The surface covered by this 64-residue minibinder is the edge of a beta sheet, along with the hydrophobic side chains and loops beside it. It belongs to a C2 domain-containing protein from jawed vertebrates.

Target sequence: MSGNSCQQWVPTHVLVTVLRGRGLQGKSKQGTSDAYAIIQLGKEKYSTGVAEKTTEPEWGEECTFELQPDALESGRLVLTVMHRGLVVQDVFLGQAVIQLGEVFHQSRCLKNHPLGENVDAHFF

Starting binder sequence: SPRRLISRIMSITIVIEPSEDGKHTVHVKNVRLTDVYEDDEGEYEEEVGPGRHIVPFLTPEDLQ

Here is the predicted structure of the unmutated complex.
């Protein structure tokens, strides 16, 4: 009996690697930024270290968020990138919202369904 | 006795890239789904997902 193995695989945690940025706006006189990233899921928040004097920060940092039951489909992972100010307030560089349900469903299609579509072969 | 599953991890990687229109996008890639068992000594299931999820990276100019 196949039970519920395929039906109910739902992540309990999301491990996020904040890898890098490219071509970010420079806010210093040298045309660079001291950039750091903030990842937020609900009440949980993670800040990277500062990638100094660059428009191509390479953070390479990992953080893990716990998912409450039912949080996947409505889960919004918010990425915010800031420039660290020395004398004045930090400067907002930009923001993105990642819908965790959408990310998961794309991956689940590739893992748990022998797709009748050719999308899996295309995306190797 | 069977090993106890303690977590199910969705691993993702976030990269910020410039796009052709002078704006930026965020790419969510290297998506993997992993089972973690109690003793976790080199035994877990790993799935390599080629899925790419791309969202806009909105700057102050984009948010006005």
């Amino acid at each position: 009996m196949s039970g519920n193995s395929c039906q109910q695989w739902v992540p309990t945690h999301v491990l996020v690697t904040v890898l890098r940025g490219r071509g970010l706006q420079g806010k210093s006189k040298q045309g660079t930024s001291d950039a750091y990233a903030i990842i937020q899921l609900g009440k949980e928040k993670y800040s990277t270290g500062v990638a100094e004097k660059t428009t191509e920060p390479e953070w390479g940092e990992e953080c893990t968020f716990e998912l409450q039951p039912d949080a996947l489909e409505s889960g919004r992972l918010v990425l915010t990138v800031m420039h660290r100010g020395l004398v004045v307030q930090d400067v907002f560089l930009g923001q993105a919202v990642i819908q965790l349900g959408e990310v998961f469903h794309q991956s689940r299609c590739l893992k748990n369904h022998p797709l009748g579509e050719n999308v899996d072969a295309h995306f190797f | 006795s069977p090993r106890r599953l303690i977590s199910r991890i969705m691993s993702i990687t976030i990269v910020i890239e410039p796009s052709e229109d002078g704006k930026h996008t965020v790419h969510v890639k290297n998506v993997r789904l992993t089972d973690v068992y109690e003793d976790d000594e080199g035994e877990y299931e790993e799935e390599v997902g080629p899925g790419r999820h791309i969202v806009p990276f909105l700057t102050p100019e984009d948010l006005q």

From Arg8 to Ile16, the binder's first strand pairs through backbone hydrogen bonds with the target between Thr12 and Arg22. Neighboring binder strands cover the target's Trp9, Leu79, Ile98 and Phe104, and a loop near the binder's tail lies along target Phe92 to Gln95. Each variant mutates the best design so far and is compared with it. All structures and effects on binding here come from a computer model's predictions, not from measurements.

Q: What happens on mutating binder isoleucine 14 to threonine?

A: Computed binding stays about the same, and the mutation is dropped. This first-strand residue gives up hydrophobic contact with target Val16 and Ile98, but keeps its backbone pairing with target Thr17 and Leu19. A new hydrogen bond to the Thr17 backbone may offset the loss.

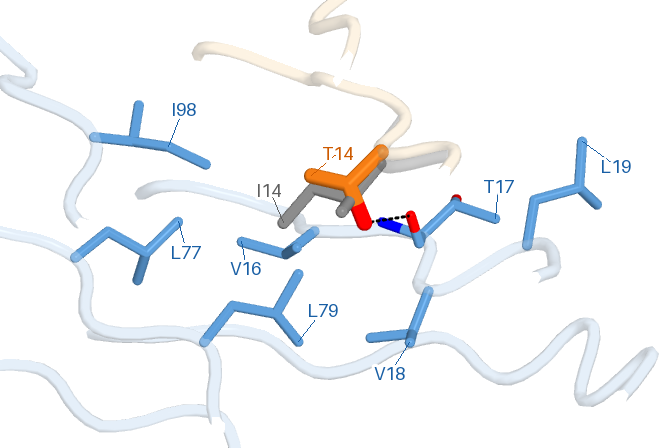
Isoleucine 14 to threonine, with the old side chain gray, the new one orange, and target residues including Val16, Thr17 and Ile98 blue. Here and below, any dashes link polar atoms that lie close in one sampled model; the text counts only contacts that most of the models share.

Q: What about its neighbor, valine 15 to aspartate?

A: The modelled interaction holds level, so valine stays. Valine rests against target Leu19 and Arg20, whereas the negatively charged aspartate forms a salt bridge with Arg20 and lets go of Leu19. It may be an even trade.

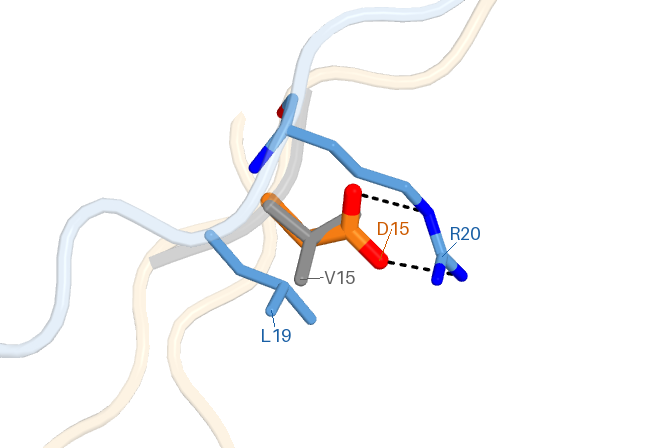
Valine 15 to aspartate, beside target Leu19 and Arg20.

Q: In a binder loop, what does arginine 52 to leucine do?

A: It is predicted to leave binding much as it is, and is not kept. Arginine only grazes target Gln106. Leucine settles against that residue, but apparently gains little from a polar partner.

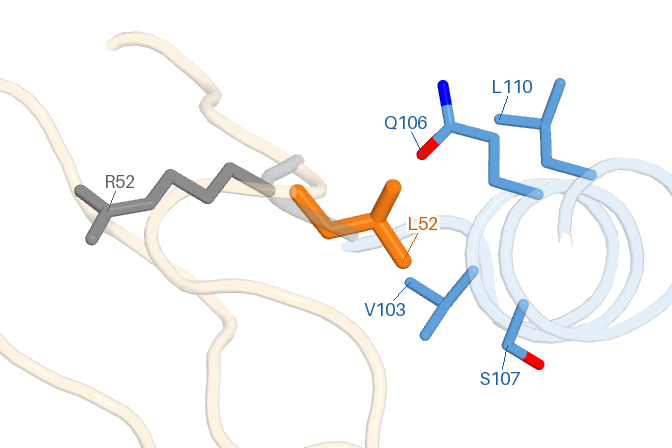
Arginine 52 to leucine, with target Val103, Gln106, Ser107 and Leu110.

Q: And arginine 52 to histidine?

A: Computed binding hardly moves, and the starting design stands. Like arginine, the shorter histidine makes only glancing contact with target Gln106.

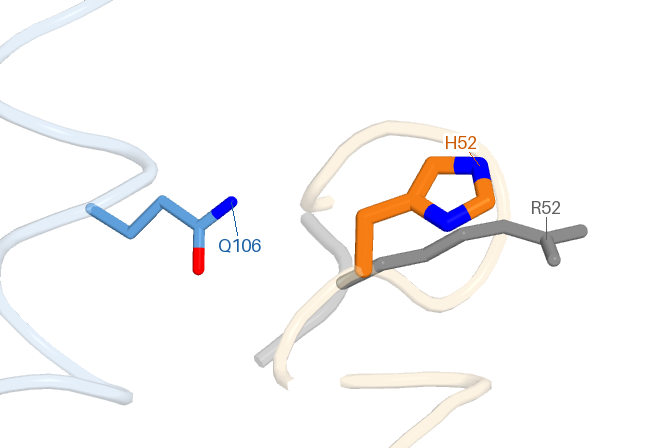
Arginine 52 to histidine, near target Gln106.

Q: How does a variant combining valine 26 to leucine with arginine 52 to glutamine fare?

A: The modelled interaction is about as strong as before, so neither is kept. On the second strand, the larger leucine retains valine's contacts with target Leu79 and Ala96 and also reaches Ile98. Binder Ile14 gains target Leu79, but binder Ile16 loses it, along with Gly21 and Trp59, suggesting that packing is merely redistributed. Glutamine loses arginine's light touch on target Gln106.

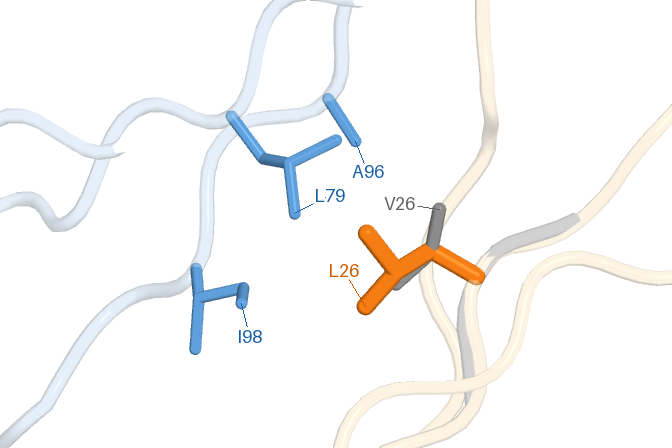
Valine 26 to leucine, among target Leu79, Ala96 and Ile98.

Q: What comes of a charge reversal on the fourth strand, glutamate 47 to arginine?

A: Predicted binding is essentially unchanged, and the variant is set aside. Glutamate skims target Ser107, Leu110 and Lys111, while arginine skims Phe124 instead. Elsewhere, the salt bridge from binder Glu17 to target Arg22 disappears without evident cost.

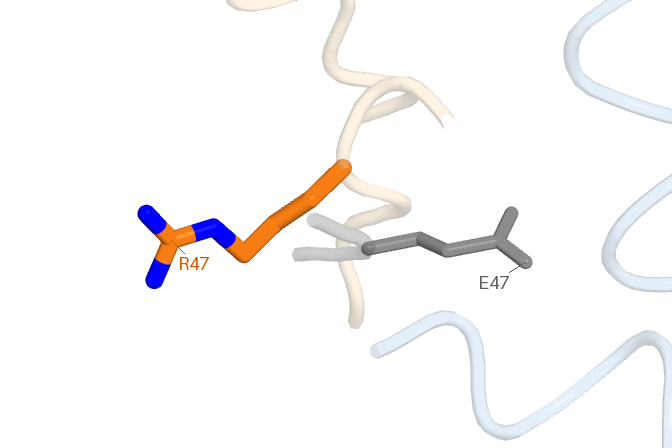
Glutamate 47 to arginine, with the old binder laid onto the new pose and no target residue close enough to draw.

Q: How about glutamate 47 to lysine?

A: Computed binding again stays level, and glutamate remains. Lysine just brushes target Leu110, so neither positive side chain seems to find a useful partner here.

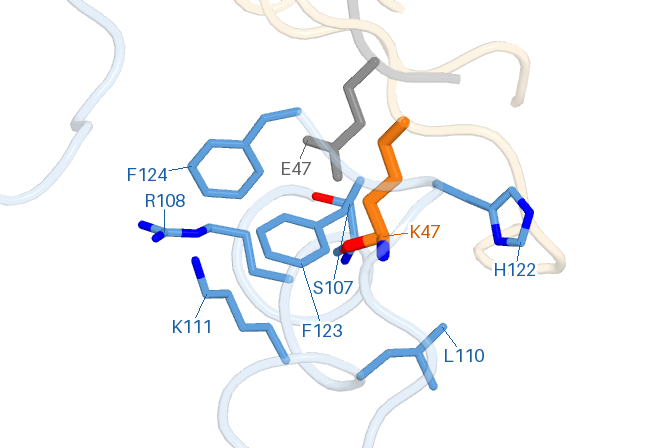
Glutamate 47 to lysine, with target residues including Ser107, Leu110 and Lys111.

Q: What is the effect of arginine 8 to lysine together with glutamate 17 to glutamine?

A: The pair makes no real difference to predicted binding and is dropped. Lysine preserves arginine's contacts with target Trp9, Val10 and Pro11, plausibly because both have a long hydrocarbon stem, and the backbone bonds survive. At the other end of the first strand, neutral glutamine gives up the salt bridge to target Arg22.

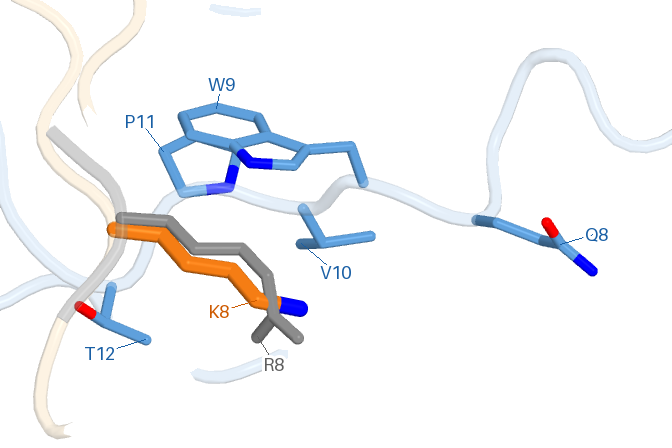
Arginine 8 to lysine, along target Gln8 to Thr12.

Q: Back in the binder loop, what follows from arginine 52 to tyrosine?

A: Computed binding is about where it was, and arginine stays. The faint contact with target Gln106 goes, and the aromatic ring finds no lasting partner, as might be expected at the rim of an interface.

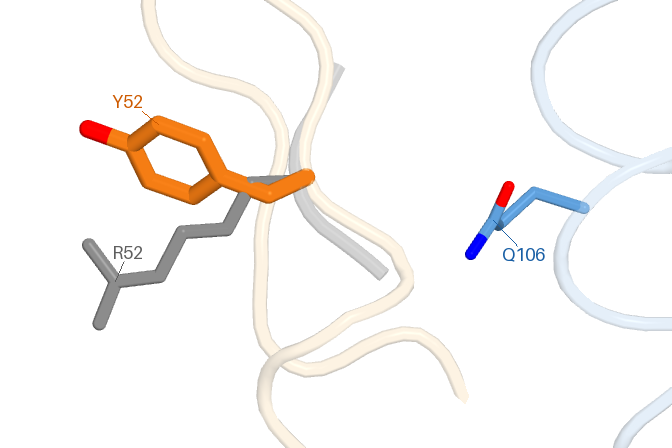
Arginine 52 to tyrosine, near target Gln106.

Q: On the second strand, what does histidine 24 to tyrosine bring?

A: The modelled interaction is much the same, so histidine stays. Both rings lie against target Gly23 and hydrogen bond to its backbone. Tyrosine also touches target Leu24 and bonds to the Gln25 backbone, a reminder that extra contacts need not make a better design.

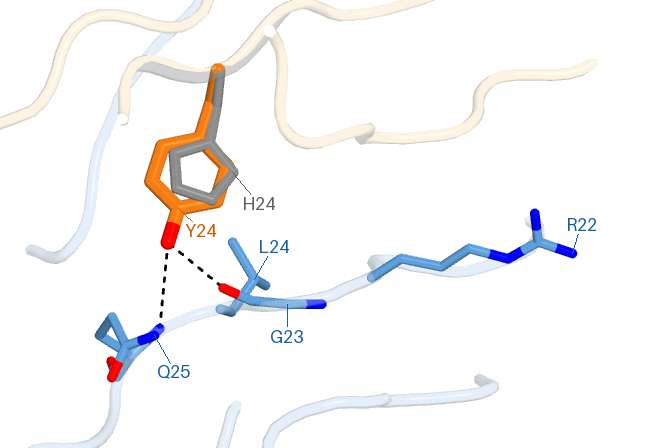
Histidine 24 to tyrosine, along target Arg22 to Gln25.

Q: On the fourth strand, what does proline 50 to arginine do?

A: It is predicted to boost binding, and this variant becomes the best design so far. Proline makes no stable contact with the target, whereas arginine forms a backbone hydrogen bond with target Arg108. Nearby, binder Val48 now pairs with the backbone of target Leu110 and touches Trp9. Proline lacks a backbone NH and constrains the chain, so its removal may be what lets this strand pair with the target loop. The gain comes despite a few losses, including binder Val28's contact with target Val103 and binder Glu17's salt bridge to target Arg22.

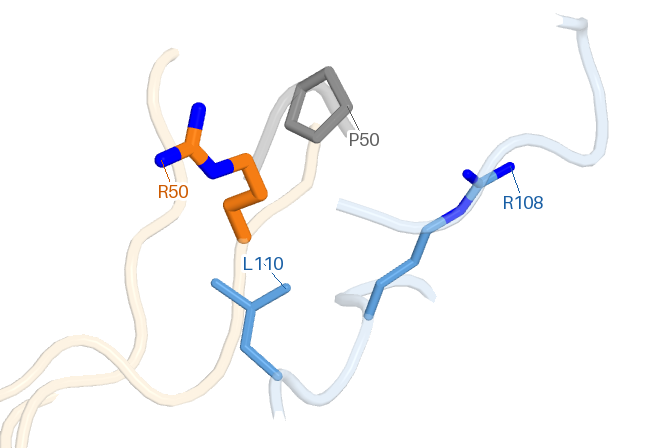
Proline 50 to arginine, beside target Arg108 and Leu110, with the old binder laid onto the new pose.

Q: With binder Arg50 in place, how does arginine 52 to glutamate fare?

A: Predicted binding holds steady, and the mutation is not kept. Either side chain only grazes target Gln106, so even the sign of the charge seems to matter little here.

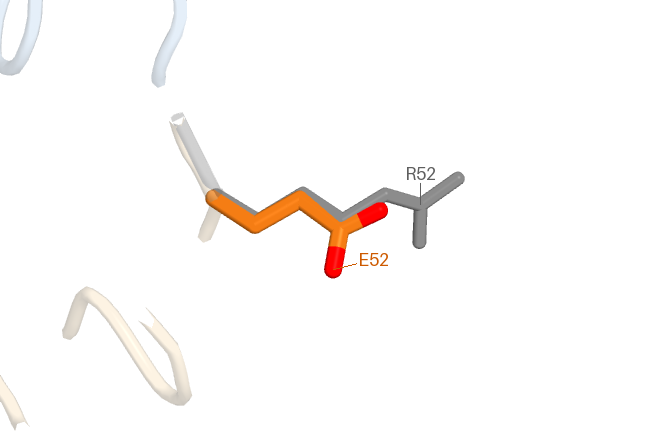
Arginine 52 to glutamate, with no target residue near enough to draw.

Q: What happens when glutamate 17 to glutamine is combined with leucine 33 to tyrosine?

A: The modelled interaction gets stronger, and both mutations join Arg50 in the best design so far. On the third strand, tyrosine keeps leucine's contacts with target Trp9, Phe104 and Ser107 and adds a hydrogen bond to Ser107. Glutamate 17, which by now forms a salt bridge with target Arg20, gives way to a glutamine that just skims Arg22. Binder Met10 also shifts from target Pro11 and Phe104 to Val14 and Val103. A ring with a polar tip plausibly suits a patch of two aromatics and a serine, but neither mutation is tested alone, so the credit belongs to the pair.

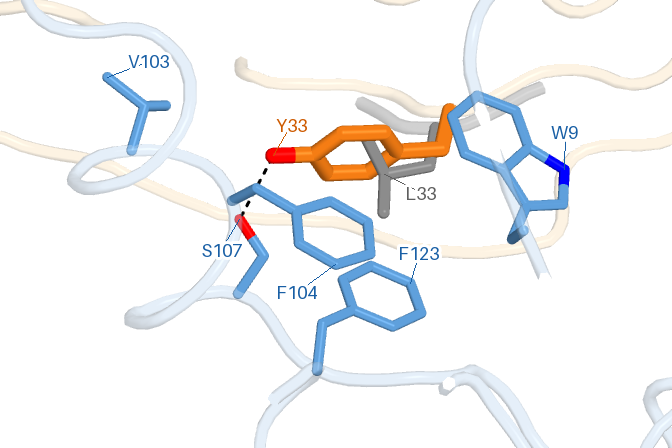
Leucine 33 to tyrosine, among target residues including Trp9, Phe104 and Ser107.

Q: What about isoleucine 12 to proline together with valine 48 to tyrosine?

A: Computed binding goes down, and both are discarded. Isoleucine pairs with the backbones of target Leu15 and Thr17, while proline, with no NH to donate, keeps only the bond to Thr17. The bulky tyrosine touches target Lys111 but gives up valine's contacts with Trp9 and His113 and its backbone bond to Leu110. Binder Arg50 also loses its bond to target Arg108. Both stretches of backbone pairing suffer, so either mutation could be responsible.

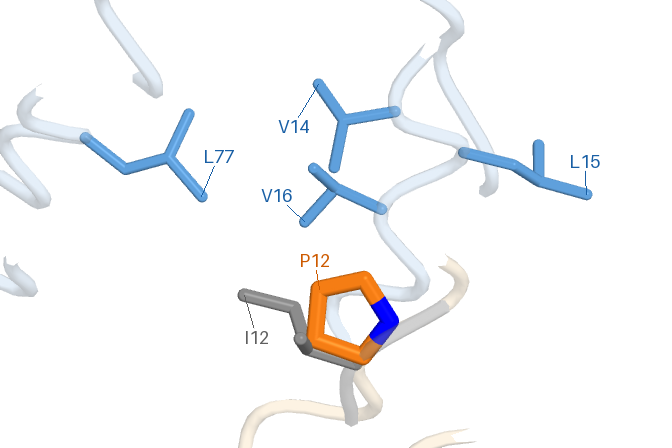
Isoleucine 12 to proline, with target Val14, Leu15, Val16 and Leu77.

Q: Near the binder's tail, what comes of glutamate 61 to aspartate?

A: There is little change in predicted binding, and glutamate stays. Neither acidic side chain holds on to the target from this loop. Binder Val48 loses touch with target His113, with no apparent penalty.

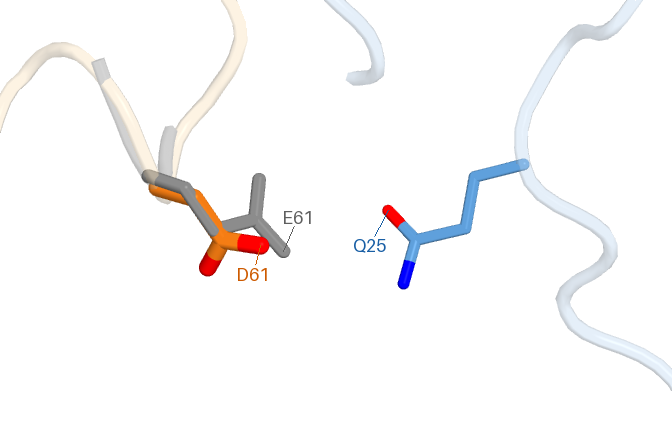
Glutamate 61 to aspartate, with target Gln25.

Q: And glutamate 61 to lysine?

A: The modelled interaction stays level, so this variant is dropped too. Like glutamate, lysine has no settled contact with the target, which probably explains the indifference to charge.

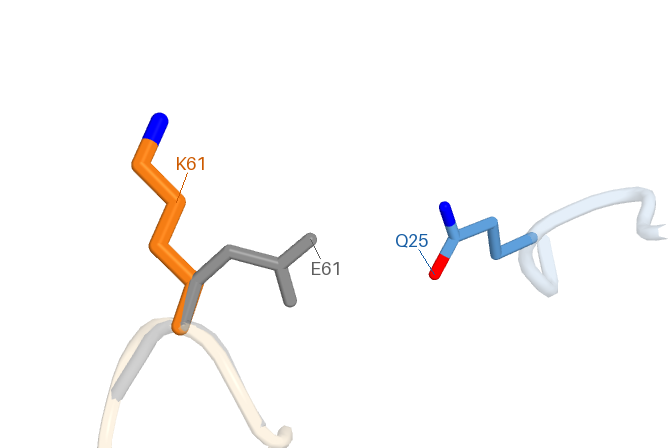
Glutamate 61 to lysine, with target Gln25.

Q: On the first strand, what is the effect of arginine 8 to proline?

A: It is predicted to diminish binding sharply, and arginine is retained. Arginine lies along target Trp9, Val10 and Pro11, but the compact proline reaches only Trp9. The backbone bonds to target Thr12 and His13 persist in the model. Lost packing is therefore a likely contributor, perhaps with strain from proline's rigid ring, though the contacts do not fully explain so large a drop.

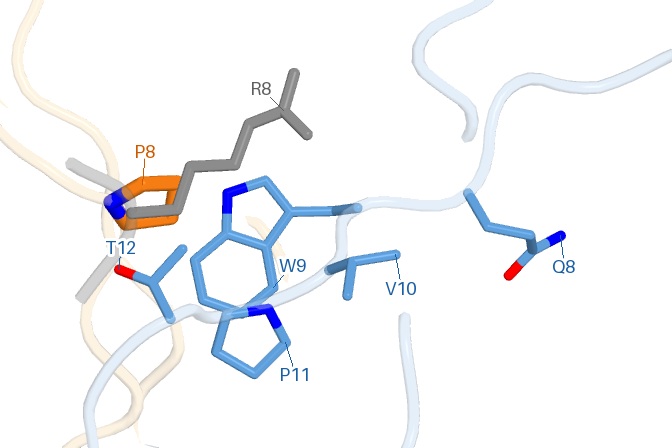
Arginine 8 to proline, along target Gln8 to Thr12.

Q: How does arginine 8 to glutamine fare alongside leucine 58 to lysine?

A: The modelled interaction gets weaker, and neither is kept. Glutamine preserves the backbone bonds and the contact with target Trp9 but, like proline, loses Val10 and Pro11. In the tail loop, lysine keeps leucine's backbone bond to target Gln95. The earlier lysine at position 8 reached all three residues at no predicted cost, which points toward lost packing there, although a contribution from position 58 cannot be excluded.

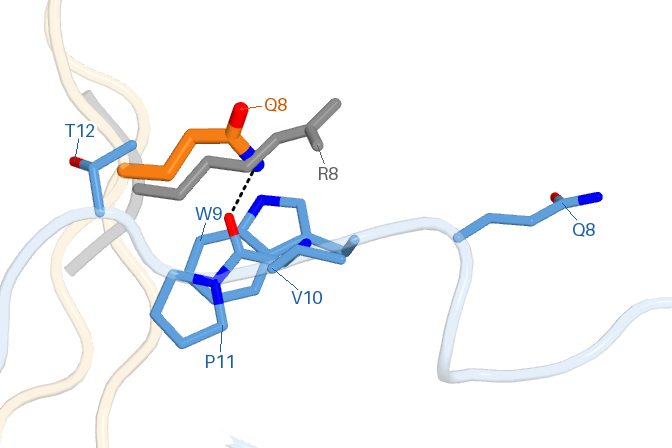
Arginine 8 to glutamine, along target Gln8 to Thr12.

Q: In the tail loop, what does phenylalanine 57 to tryptophan do?

A: Computed binding barely shifts, and phenylalanine remains. Both rings cover target Leu79, Val81, Gly94 and Gln95, and tryptophan lets go of Leu93. The patch seems to accept a larger ring without rewarding it.

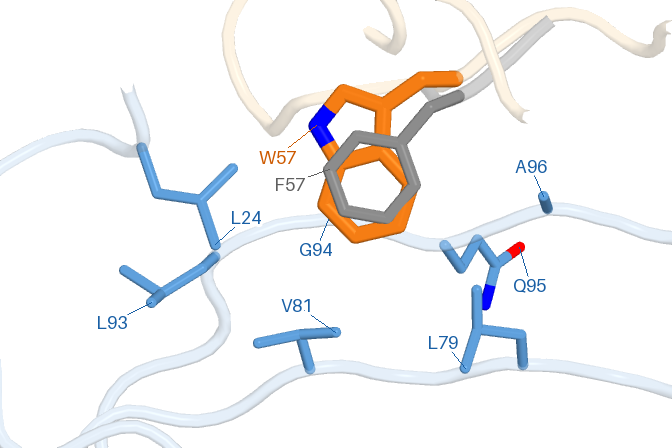
Phenylalanine 57 to tryptophan, among target residues including Leu79, Val81, Leu93 and Gln95.

The best design overall carries three mutations: proline 50 to arginine, glutamate 17 to glutamine and leucine 33 to tyrosine. Its predicted binding is far better than the starting design's, and its interface is modelled with confidence.

Final binder sequence: SPRRLISRIMSITIVIQPSEDGKHTVHVKNVRYTDVYEDDEGEYEEEVGRGRHIVPFLTPEDLQ

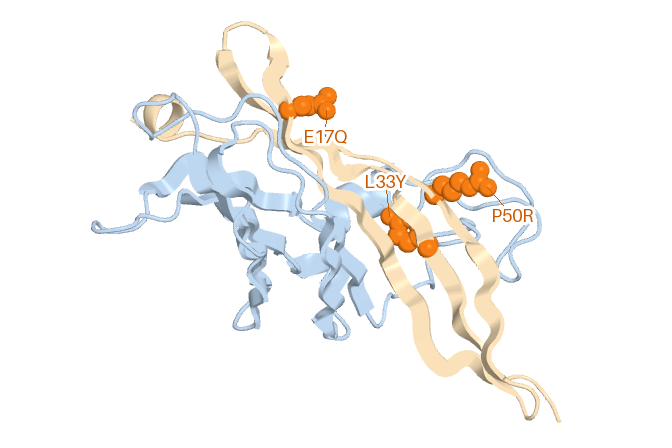
The whole final complex, with the target pale blue, the binder pale orange, and side chains that differ from the start as orange spheres.

What the predictions favor against this target is backbone pairing in two places. The binder's first strand runs along target Thr12 to Arg22, and binder Val48 and Arg50 pair with target Leu110 and Arg108. Proline is best avoided in these stretches: removing it at 50 helps, adding it at 8 hurts badly, and a variant with proline at 12 and a bulky tyrosine at 48 also falls behind.

Among side chains, the predictions favor a long one at binder position 8, arginine or lysine, to span target Trp9 to Pro11. They also favor tyrosine at 33, against target Trp9, Phe104 and Ser107, in combination with glutamine at 17. Binder Met10, Ile12, Ile14, Ile16, Val26 and Phe57 cover the target's hydrophobic surface, though threonine is tolerated at 14 and variants with extra bulk at 26 or 57 gain nothing. Changing the charge at binder positions 47, 52 and 61, on or beyond the rim of the interface, is predicted to offer little.